The target was a DUF4249 family protein from Flavobacterium.

Target sequence: MSRFFWVIALFFVLVSCEDQVQFSDPSFQGLKDNVIWRATLIVAVQYPDGSLVMDAYKKNEILTLKTKSTKPQVYSLGVDLINRATFAQEIYAEKTAFSTGTNNGNGQIEITEYDAVNSTITGTFKFNAKNESKDPLASPNVNFQQGVFYQVPLTIIAK

Starting nanobody, numbered sequentially along the chain: QVQLVETGGGLVQAGGSLRLSCAASGNIYIIGIMGWYRQAPGKQRELVAAISFFGSTKYADSVQGRFTISRDNAKNAVYLQMNSLTPEDTAVYFCNAIAKISAGGGGAQAYWGQGTQVTVSS

Backbone model:
């Protein structure tokens, strides 16, 4: 009777060992005006209304992605203020921001996976956003291409 | 652990104002988002306002234009200026912080205060 139980226990241990080796670092990156931009810190929240905010930090720069929900789908940018991309930076005490909004900029955020069990979010983004500053010497826009966020830890605020 | 302490609640007449304050203390690497939630008796907790590290804000529709959230990153503090209060604003108000306690790759955690009562009399 004990020999059959030992064989079953051995199989469970062997299956567990194969799941130990994973490379699963969260990442948030893209090409900012054709130059690699990688966040060093990511804070992501799902609010009780189901909306998503991801704040990605690199030094004095922050990229914020907002979506109405976390449902895996495409969220268009440049059509409203609900789904939105904002890039902000502070240079020599001067703050500059670029945002998509109603009839302003274009692009998309795509959520490809929402993992509620592991509390992570994965997807892609690309956009053009206009400078909100009135400074005529500031760059008029920012472009992000090939944006990805991978297994980003999501803080879920319960209803 | 991170501790949040709310102050500034109380009783006020309709049309009045209150300012809530909350300070975070403890082992904190960064607080990415701070906010205020409220819960009236028999209702679910709802978001009132949130503010990111760089000052991006989110407001509930019911408070837009009446309430203003702000933060002081040096003090790890968040504030809620509440104007034009109505009896529907009566609730326990909770401070919230979405924070990391270390530089590691783990996600941020939500921390909550004990709450402060706001009562708006008609």
């Amino acid at each position: 009777m004990s020999r059959f139980f030992w064989v079953i226990a051995l199989f469970f241990v062997l299956v567990s060992c194969e799941d130990q080796v994973q490379f699963s670092d969260p990442s948030f990156q893209g090409l900012k005006d054709n130059v690699i931009w990688r966040a060093t810190l990511i804070v992501a929240v799902q609010y009780p209304d189901g909306s998503l905010v991801m704040d990605a930090y690199k030094k004095n720069e922050i990229l914020t992605l907002k979506t109405k929900s976390t449902k895996p789908q495409v969220y268009s940018l440049g059509v409203d203020l609900i789904n939105r991309a904002t890039f902000a930076q502070e240079i020599y005490a001067e703050k500059t921001a670029f945002s998509t909004g109603t009839n302003n900029g274009n692009g998309q955020i795509e959520i490809t996976e929402y993992d509620a069990v592991n509390s992570t979010i994965t997807g892609t983004f690309k956009f053009n956003a206009k400078n909100e500053s009135k400074d005529p010497l500031a760059s008029p826009n920012v472009n992000f291409q090939q944006g990805v966020f991978y297994q980003v830890p999501l803080t879920i605020i319960a209803k | 652990q991170v501790q949040l302490v709310e102050t500034g609640g109380g009783l006020v007449q309709a049309g009045g104002s209150l300012r809530l304050s909350c300070a975070a203390s403890g082992n904190i690497y960064i607080i990415g988002i701070m906010g205020w939630y409220r819960q009236a008796p028999g209702k679910q907790r709802e978001l009132v306002a949130a503010i990111s590290f760089f000052g991006s804000t989110k407001y509930a529709d019911s408070v837009q234009g009446r309430f203003t959230i702000s933060r002081d990153n040096a003090k790890n503090a968040v504030y809620l200026q509440m104007n034009s209060l109505t009896p529907e604003d009566t609730a326990v108000y909770f401070c919230n912080a979405i924070a990391k306690i270390s530089a590691g790759g783990g996600g941020a955690q939500a921390y909550w205060g004990q709450g402060t009562q706001v009562t708006v009399s008609s």

All structures and changes in binding described here were predicted by computation, not measured.

## Step 1: F54I

F54I replaced a CDR2 phenylalanine that rested against the target's Asn60 and Ile62. Once it was made, the binder was predicted to grip far more loosely than the starting design, which remained the template, the best design so far. No reliable binding geometry emerged, and the original contacts did not explain so large a loss.

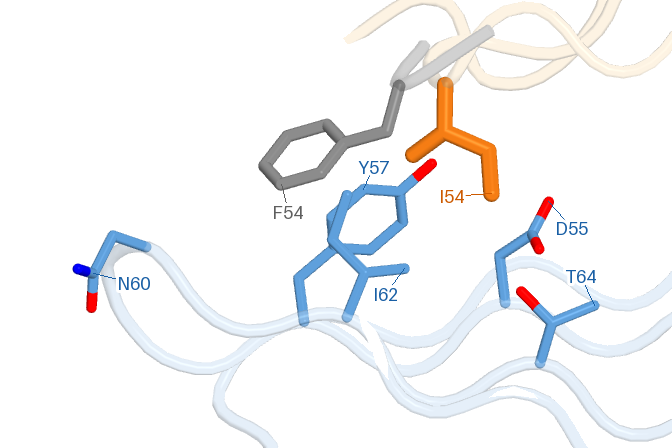
F54I, with the old side chain in gray, the new in orange, and target residues including Asn60 and Ile62 in blue. These views use one predicted model apiece and draw its polar contacts as dashes; the description keeps to bonds found in a majority of the models.

## Step 2: S52N and G107R

S52N altered a CDR2 serine that grazed target Asp55, and G107R a CDR3 glycine that grazed target Pro153. Versus the template, the pair was predicted to bind better, and both mutations were kept.

Asn52 hydrogen-bonded to the target's Asp55 and Thr64. Arg107 lay along target Pro153 and Leu154 and hydrogen-bonded to the backbone of Asn118, Ser119 and Leu154, while framework Gln44 met target Lys159. Both longer side chains probably reached polar partners previously out of range, although their contributions could not be separated here.

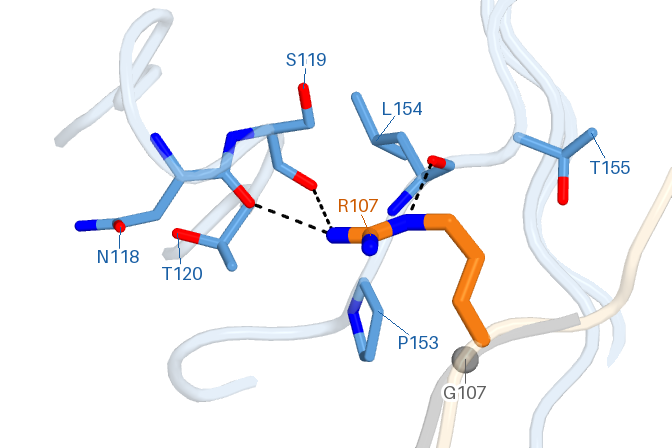
G107R with target Asn118, Ser119, Pro153 and Leu154.

## Step 3: G105T and A110S

G105T and A110S enlarged two CDR3 residues, the first lightly touching target Pro26 and Pro153, the second Thr155 and Ile157. Once they were introduced, the nanobody became a far weaker predicted binder, and they were dropped. It could not be placed with confidence. The loop may have needed glycine's flexibility, but either mutation could have been responsible.

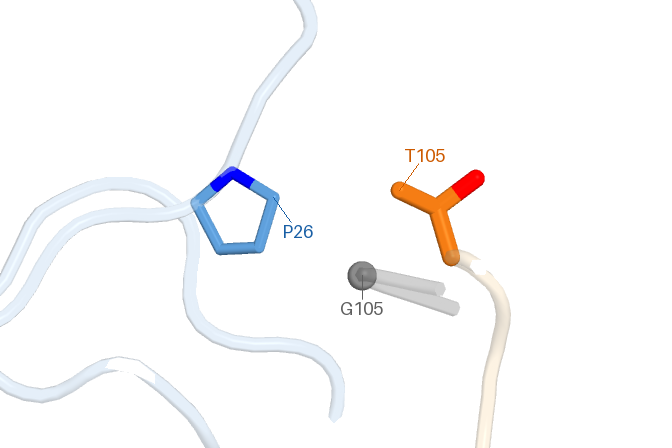
G105T, laid onto the earlier design's pose, with target Pro26.

## Step 4: F54W and I98Y

F54W enlarged the ring lying against target Tyr57, Asn60, Ile62 and Gln89, while I98Y replaced a CDR3 isoleucine seated on target Val43, Val45 and Thr155. With both, the modelled association seemed to deteriorate sharply, and the template stood. No credible complex formed, perhaps because one or both larger rings crowded the interface.

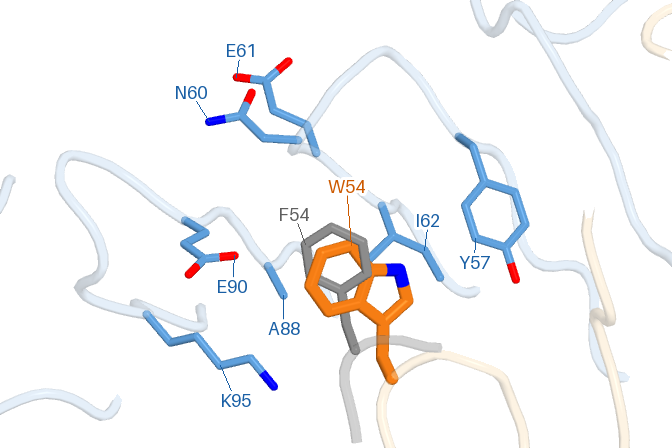
F54W with target Tyr57, Asn60 and Ile62.

## Step 5: G32L

G32L added a side chain in CDR1, where glycine had only skimmed the target's Val43, Asp55 and Tyr57. The binder was then expected to grip more tightly, and it became the template.

Leu32 settled against target Leu41 and Val43, probably covering a hydrophobic strand surface that glycine had left open. The binder's Phe53 gained a backbone hydrogen bond to target Tyr57, although Ile30 and Arg107 lost their packing against target Leu41 and Leu154, respectively.

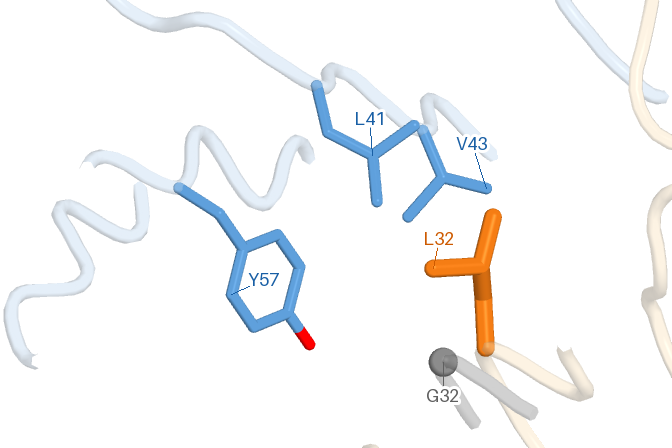
G32L with target Leu41, Val43 and Tyr57.

## Step 6: N52D

N52D put an acid in place of the amide that hydrogen-bonded to target Asp55. Versus the template, it was computed to bind far worse and was discarded. The complex was too uncertain to show contacts. Since the side chain's shape hardly changed, the likely cause was the exchange of a hydrogen-bond donor for a charge that repelled Asp55.

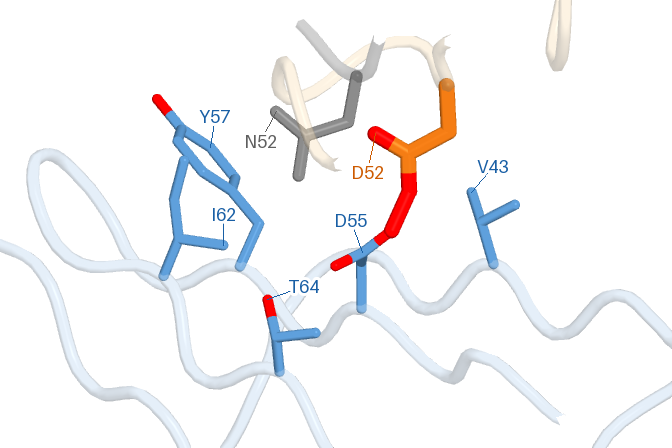
N52D with target Asp55 and Thr64.

## Step 7: F53W and I98T

F53W changed a residue that leaned on target Tyr57 and made a backbone hydrogen bond to it; I98T changed one resting on target Val45. Once both were introduced, predicted binding became far weaker, and neither was kept. No dependable arrangement was found. Extra bulk at binder position 53, reduced hydrophobicity at 98, or both might have been the cause.

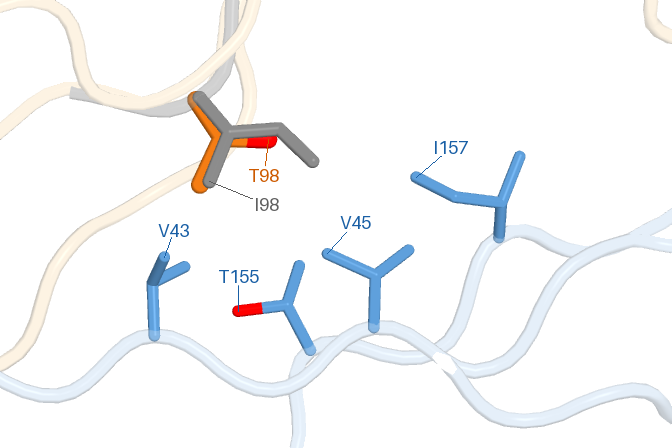
I98T, laid onto the earlier design's pose, with target Val43, Val45 and Thr155.

## Step 8: L32M and I98D

L32M altered the contact with target Leu41 and Val43, and I98D the contact with target Val45. With this pair, the computed association seemed to deteriorate greatly, leaving the template unchanged. The binder found no well-defined position. Burying a carboxylate against valine was a plausible penalty, though methionine's part remained unknown.

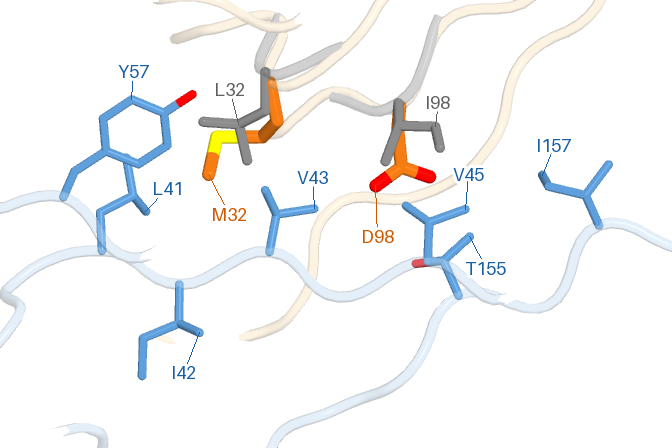
L32M and I98D, laid onto the earlier design's pose, with target Leu41, Val43 and Val45.

## Step 9: I33V and F53V

I33V shortened a CDR1 residue touching target Val43, and F53V removed the ring beside target Tyr57. Once these were made, the binder was predicted to grip about as tightly as the template, which was retained.

Val33 merely brushed target Tyr47 and Asp55. Val53 still lay against Tyr57, without the backbone hydrogen bond, and the binder's Arg107 lost its bond to target Leu154. Apparently smaller hydrophobic residues sufficed at both positions.

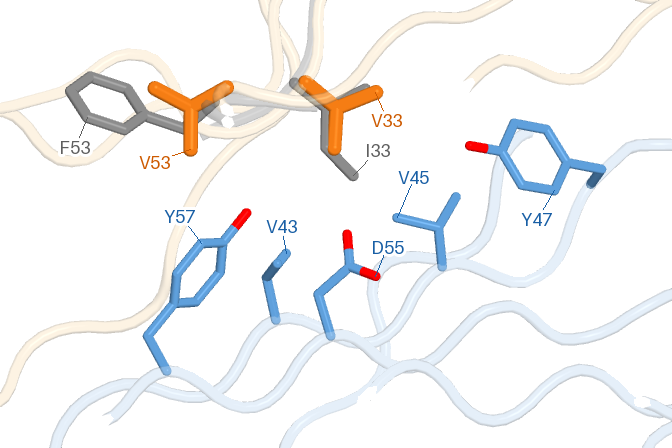
I33V and F53V with target Val43, Tyr47, Asp55 and Tyr57.

## Step 10: N52R

N52R offered target Asp55 a positive charge in place of its hydrogen-bonding amide partner. Versus the template, it was predicted to bind far worse and was rejected.

Arg52 did form a salt bridge with Asp55, and the binder's Leu32 reached target Tyr57. However, binder Phe53 lost its hold on Tyr57, and Phe54 lost target Asn60. The long side chain probably disturbed CDR2 at a cost greater than the charge pair repaid.

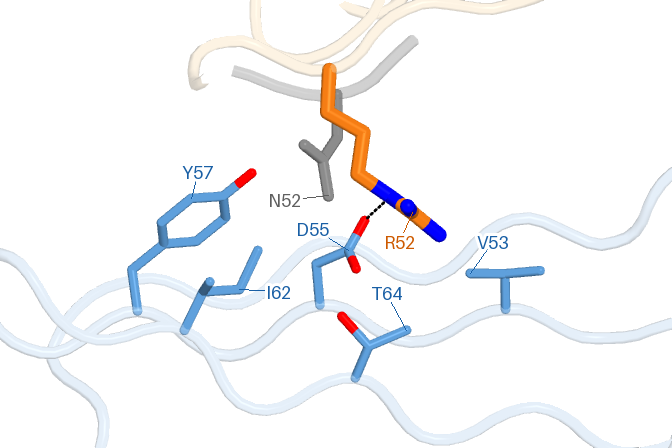
N52R with target Asp55, Tyr57 and Thr64.

## Step 11: G106R

G106R replaced a CDR3 glycine that had no lasting contact with the target. Once it was introduced, the nanobody became a tighter predicted binder, and the mutation was carried forward. Arg106 only grazed target Ser24 and Pro153, so direct contacts did not explain the gain.

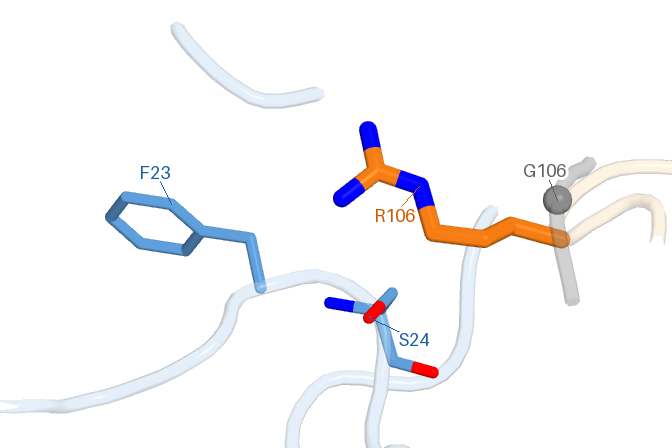
G106R with target Phe23 and Ser24.

## Step 12: I33F and R106W

I33F and R106W placed aromatic rings where isoleucine met target Val43 and arginine skimmed target Ser24 and Pro153. With them, the modelled association seemed to deteriorate severely, and both were dropped. No trustworthy structure resulted. Crowding at binder position 33 was one possibility, but the tryptophan could equally have contributed.

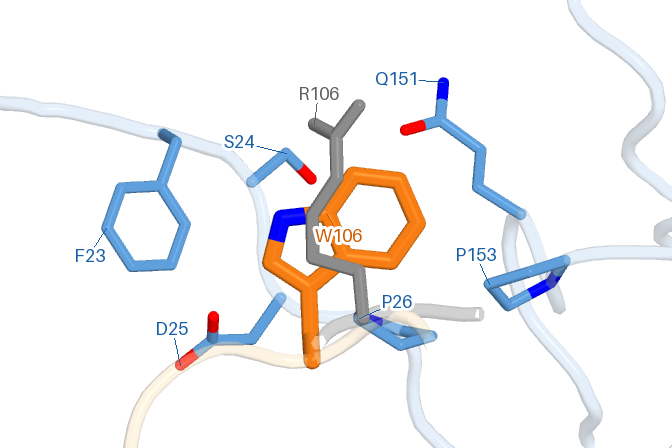
R106W with target Ser24, Pro26 and Pro153.

## Step 13: A108H

A108H enlarged a CDR3 alanine whose backbone hydrogen-bonded to target Thr155. Once it was made, the binder was expected to grip more loosely, and the template stood.

His108 pressed against target Val43 and Thr155 and hydrogen-bonded to Thr155 and the Ala44 backbone. Meanwhile binder Ile98 lost target Val45, and Arg107 lost its bonds to target Ser119 and Leu154. The new contacts seemingly displaced more valuable ones.

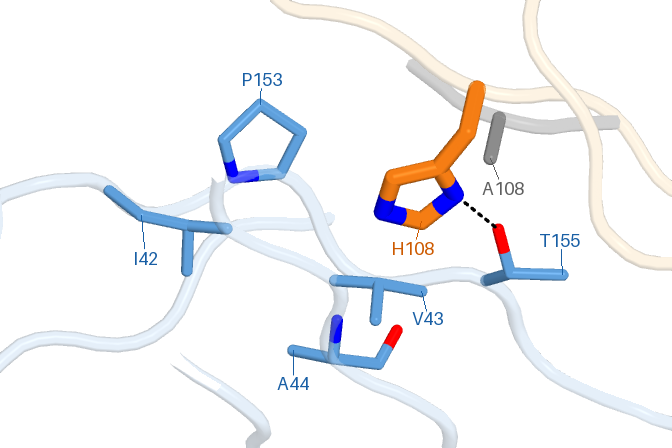
A108H with target Val43, Ala44 and Thr155.

## Step 14: R107T

R107T removed the arginine that lay on target Pro153 and bonded to the backbone of Asn118, Ser119 and Leu154. Versus the template, it was computed to bind worse and was not kept. Thr107 preserved the Pro153 contact but none of the hydrogen bonds, suggesting that arginine's reach and multiple donors were what suited this site.

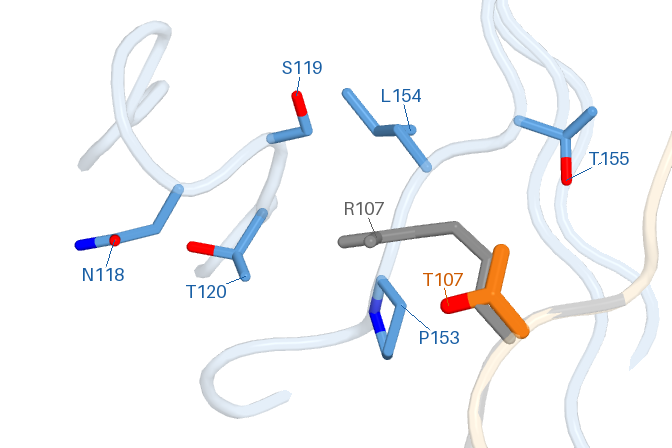
R107T with target Asn118, Ser119, Pro153 and Leu154.

## Step 15: L32W

L32W put an indole where leucine covered target Leu41 and Val43. Once it was introduced, the nanobody became a weaker predicted binder, so leucine stayed.

Trp32 kept both partners, added target Asp55, Tyr57 and Ile62, and hydrogen-bonded to Asp55. Yet the binder's Ile33, Asn52 and Phe53 lost their packing against target Val43, Asp55 and Tyr57, respectively. The ring probably won its broad footprint at its neighbours' expense.

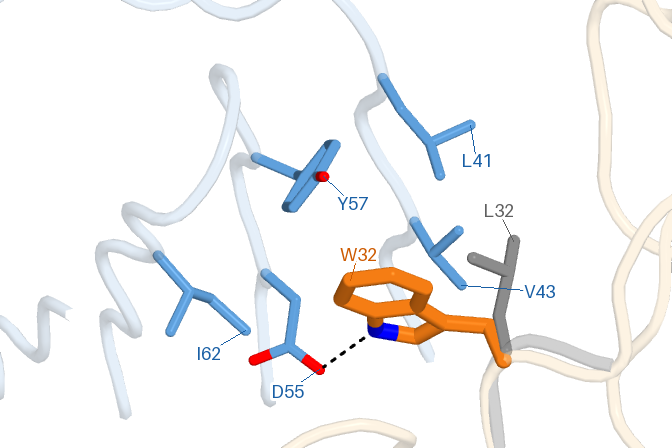
L32W with target Leu41, Val43, Asp55, Tyr57 and Ile62.

## Step 16: L32V and I33M

L32V and I33M changed adjacent residues that shared target Val43, with leucine also covering Leu41. With both, the predicted association seemed to deteriorate greatly, and the template was retained.

Val32 reached only Val43, while Met33 left it and scarcely met target Tyr47 and Asp55. Elsewhere binder Lys58 gained a salt bridge to target Asp49, but binder Arg45, Asn52 and Phe54 lost contacts. Poorer coverage of the hydrophobic patch was a likely cause, attributable to neither mutation alone.

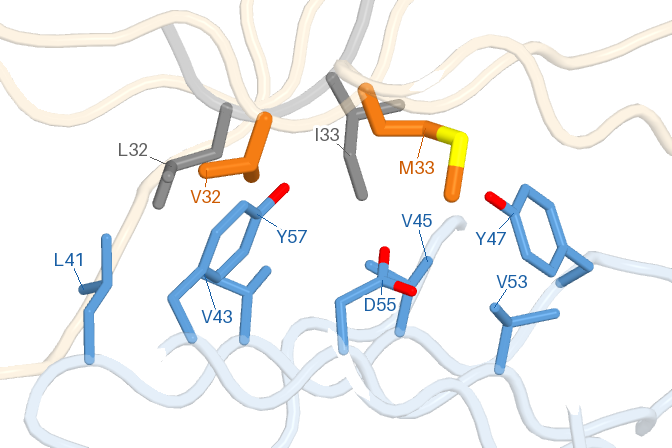
L32V and I33M with target Leu41, Val43, Tyr47 and Asp55.

## Step 17: I98P

I98P replaced the isoleucine seated on target Val45 and Thr155. Once it was made, the binder was predicted to grip far more loosely, and the mutation was discarded.

Pro98 kept only Thr155, and the binder shifted, parting framework Tyr37, Gln44 and Arg45 from target Tyr47, Lys159 and Ala158, respectively. Proline's short reach and constrained backbone probably unsettled this whole side of the interface.

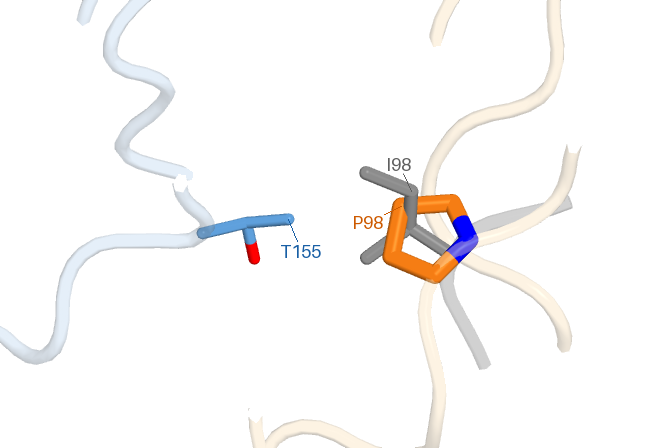
I98P with target Thr155, the old binder laid onto the new pose.

## Step 18: F54V

F54V replaced a residue that by now touched target Tyr57, Asn60, Glu61, Ile62, Ala88 and Gln89 and made a backbone hydrogen bond to Lys95. Versus the template, it was predicted to bind about equally well, and phenylalanine stayed.

Val54 retained only Ile62, so the ring's wider contacts appeared dispensable. The contacts did not explain why valine was tolerated when isoleucine, on an earlier template, was not.

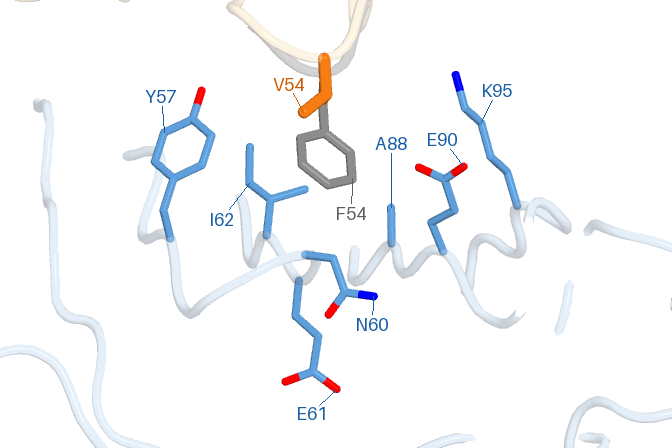
F54V with target Tyr57, Asn60, Ile62 and Lys95.

## The resulting design

The best design combined G32L, S52N, G106R and G107R. It was predicted to bind far better than the starting nanobody, with a confidently modelled interface.

Final sequence: QVQLVETGGGLVQAGGSLRLSCAASGNIYIILIMGWYRQAPGKQRELVAAINFFGSTKYADSVQGRFTISRDNAKNAVYLQMNSLTPEDTAVYFCNAIAKISAGGRRAQAYWGQGTQVTVSS

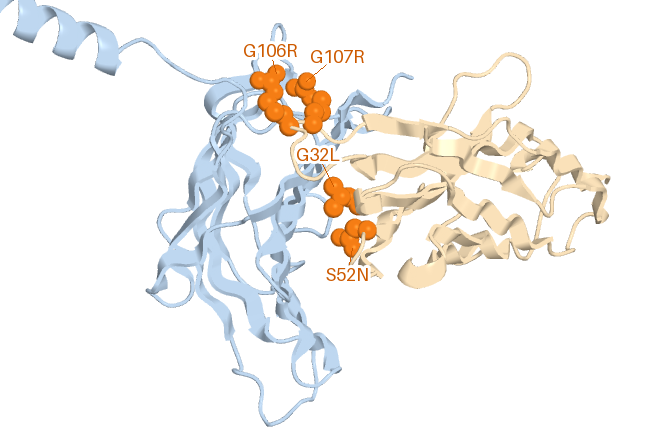
The final complex, with the target pale blue, the binder pale orange, and side chains that differ from the start as orange spheres.

The predictions favored medium-sized aliphatic side chains over the target's hydrophobic strands: binder Leu32 on Leu41 and Val43, and binder Ile98 on Val45 and Thr155. Every variant that replaced Ile98 fared far worse, although only proline was tested alone. At polar sites they favored donors of suitable length, namely a compact neutral amide at binder position 52 for target Asp55, and arginine at 107 for the target backbone. Arginine at 106 helped for unclear reasons. Framework Tyr37, Leu47, Trp112 and Arg45 completed the interface around target Tyr47, Ile157 and Ala158, but were never varied.

Valine was tolerated at binder positions 33 and 53 together, and at 54. The predictions disfavored an acid or a long base at 52, tryptophan at 32, histidine at 108, proline at 98 and, in the starting design, isoleucine at 54. Above all, they favored filling vacant space while leaving the neighbouring contacts largely intact.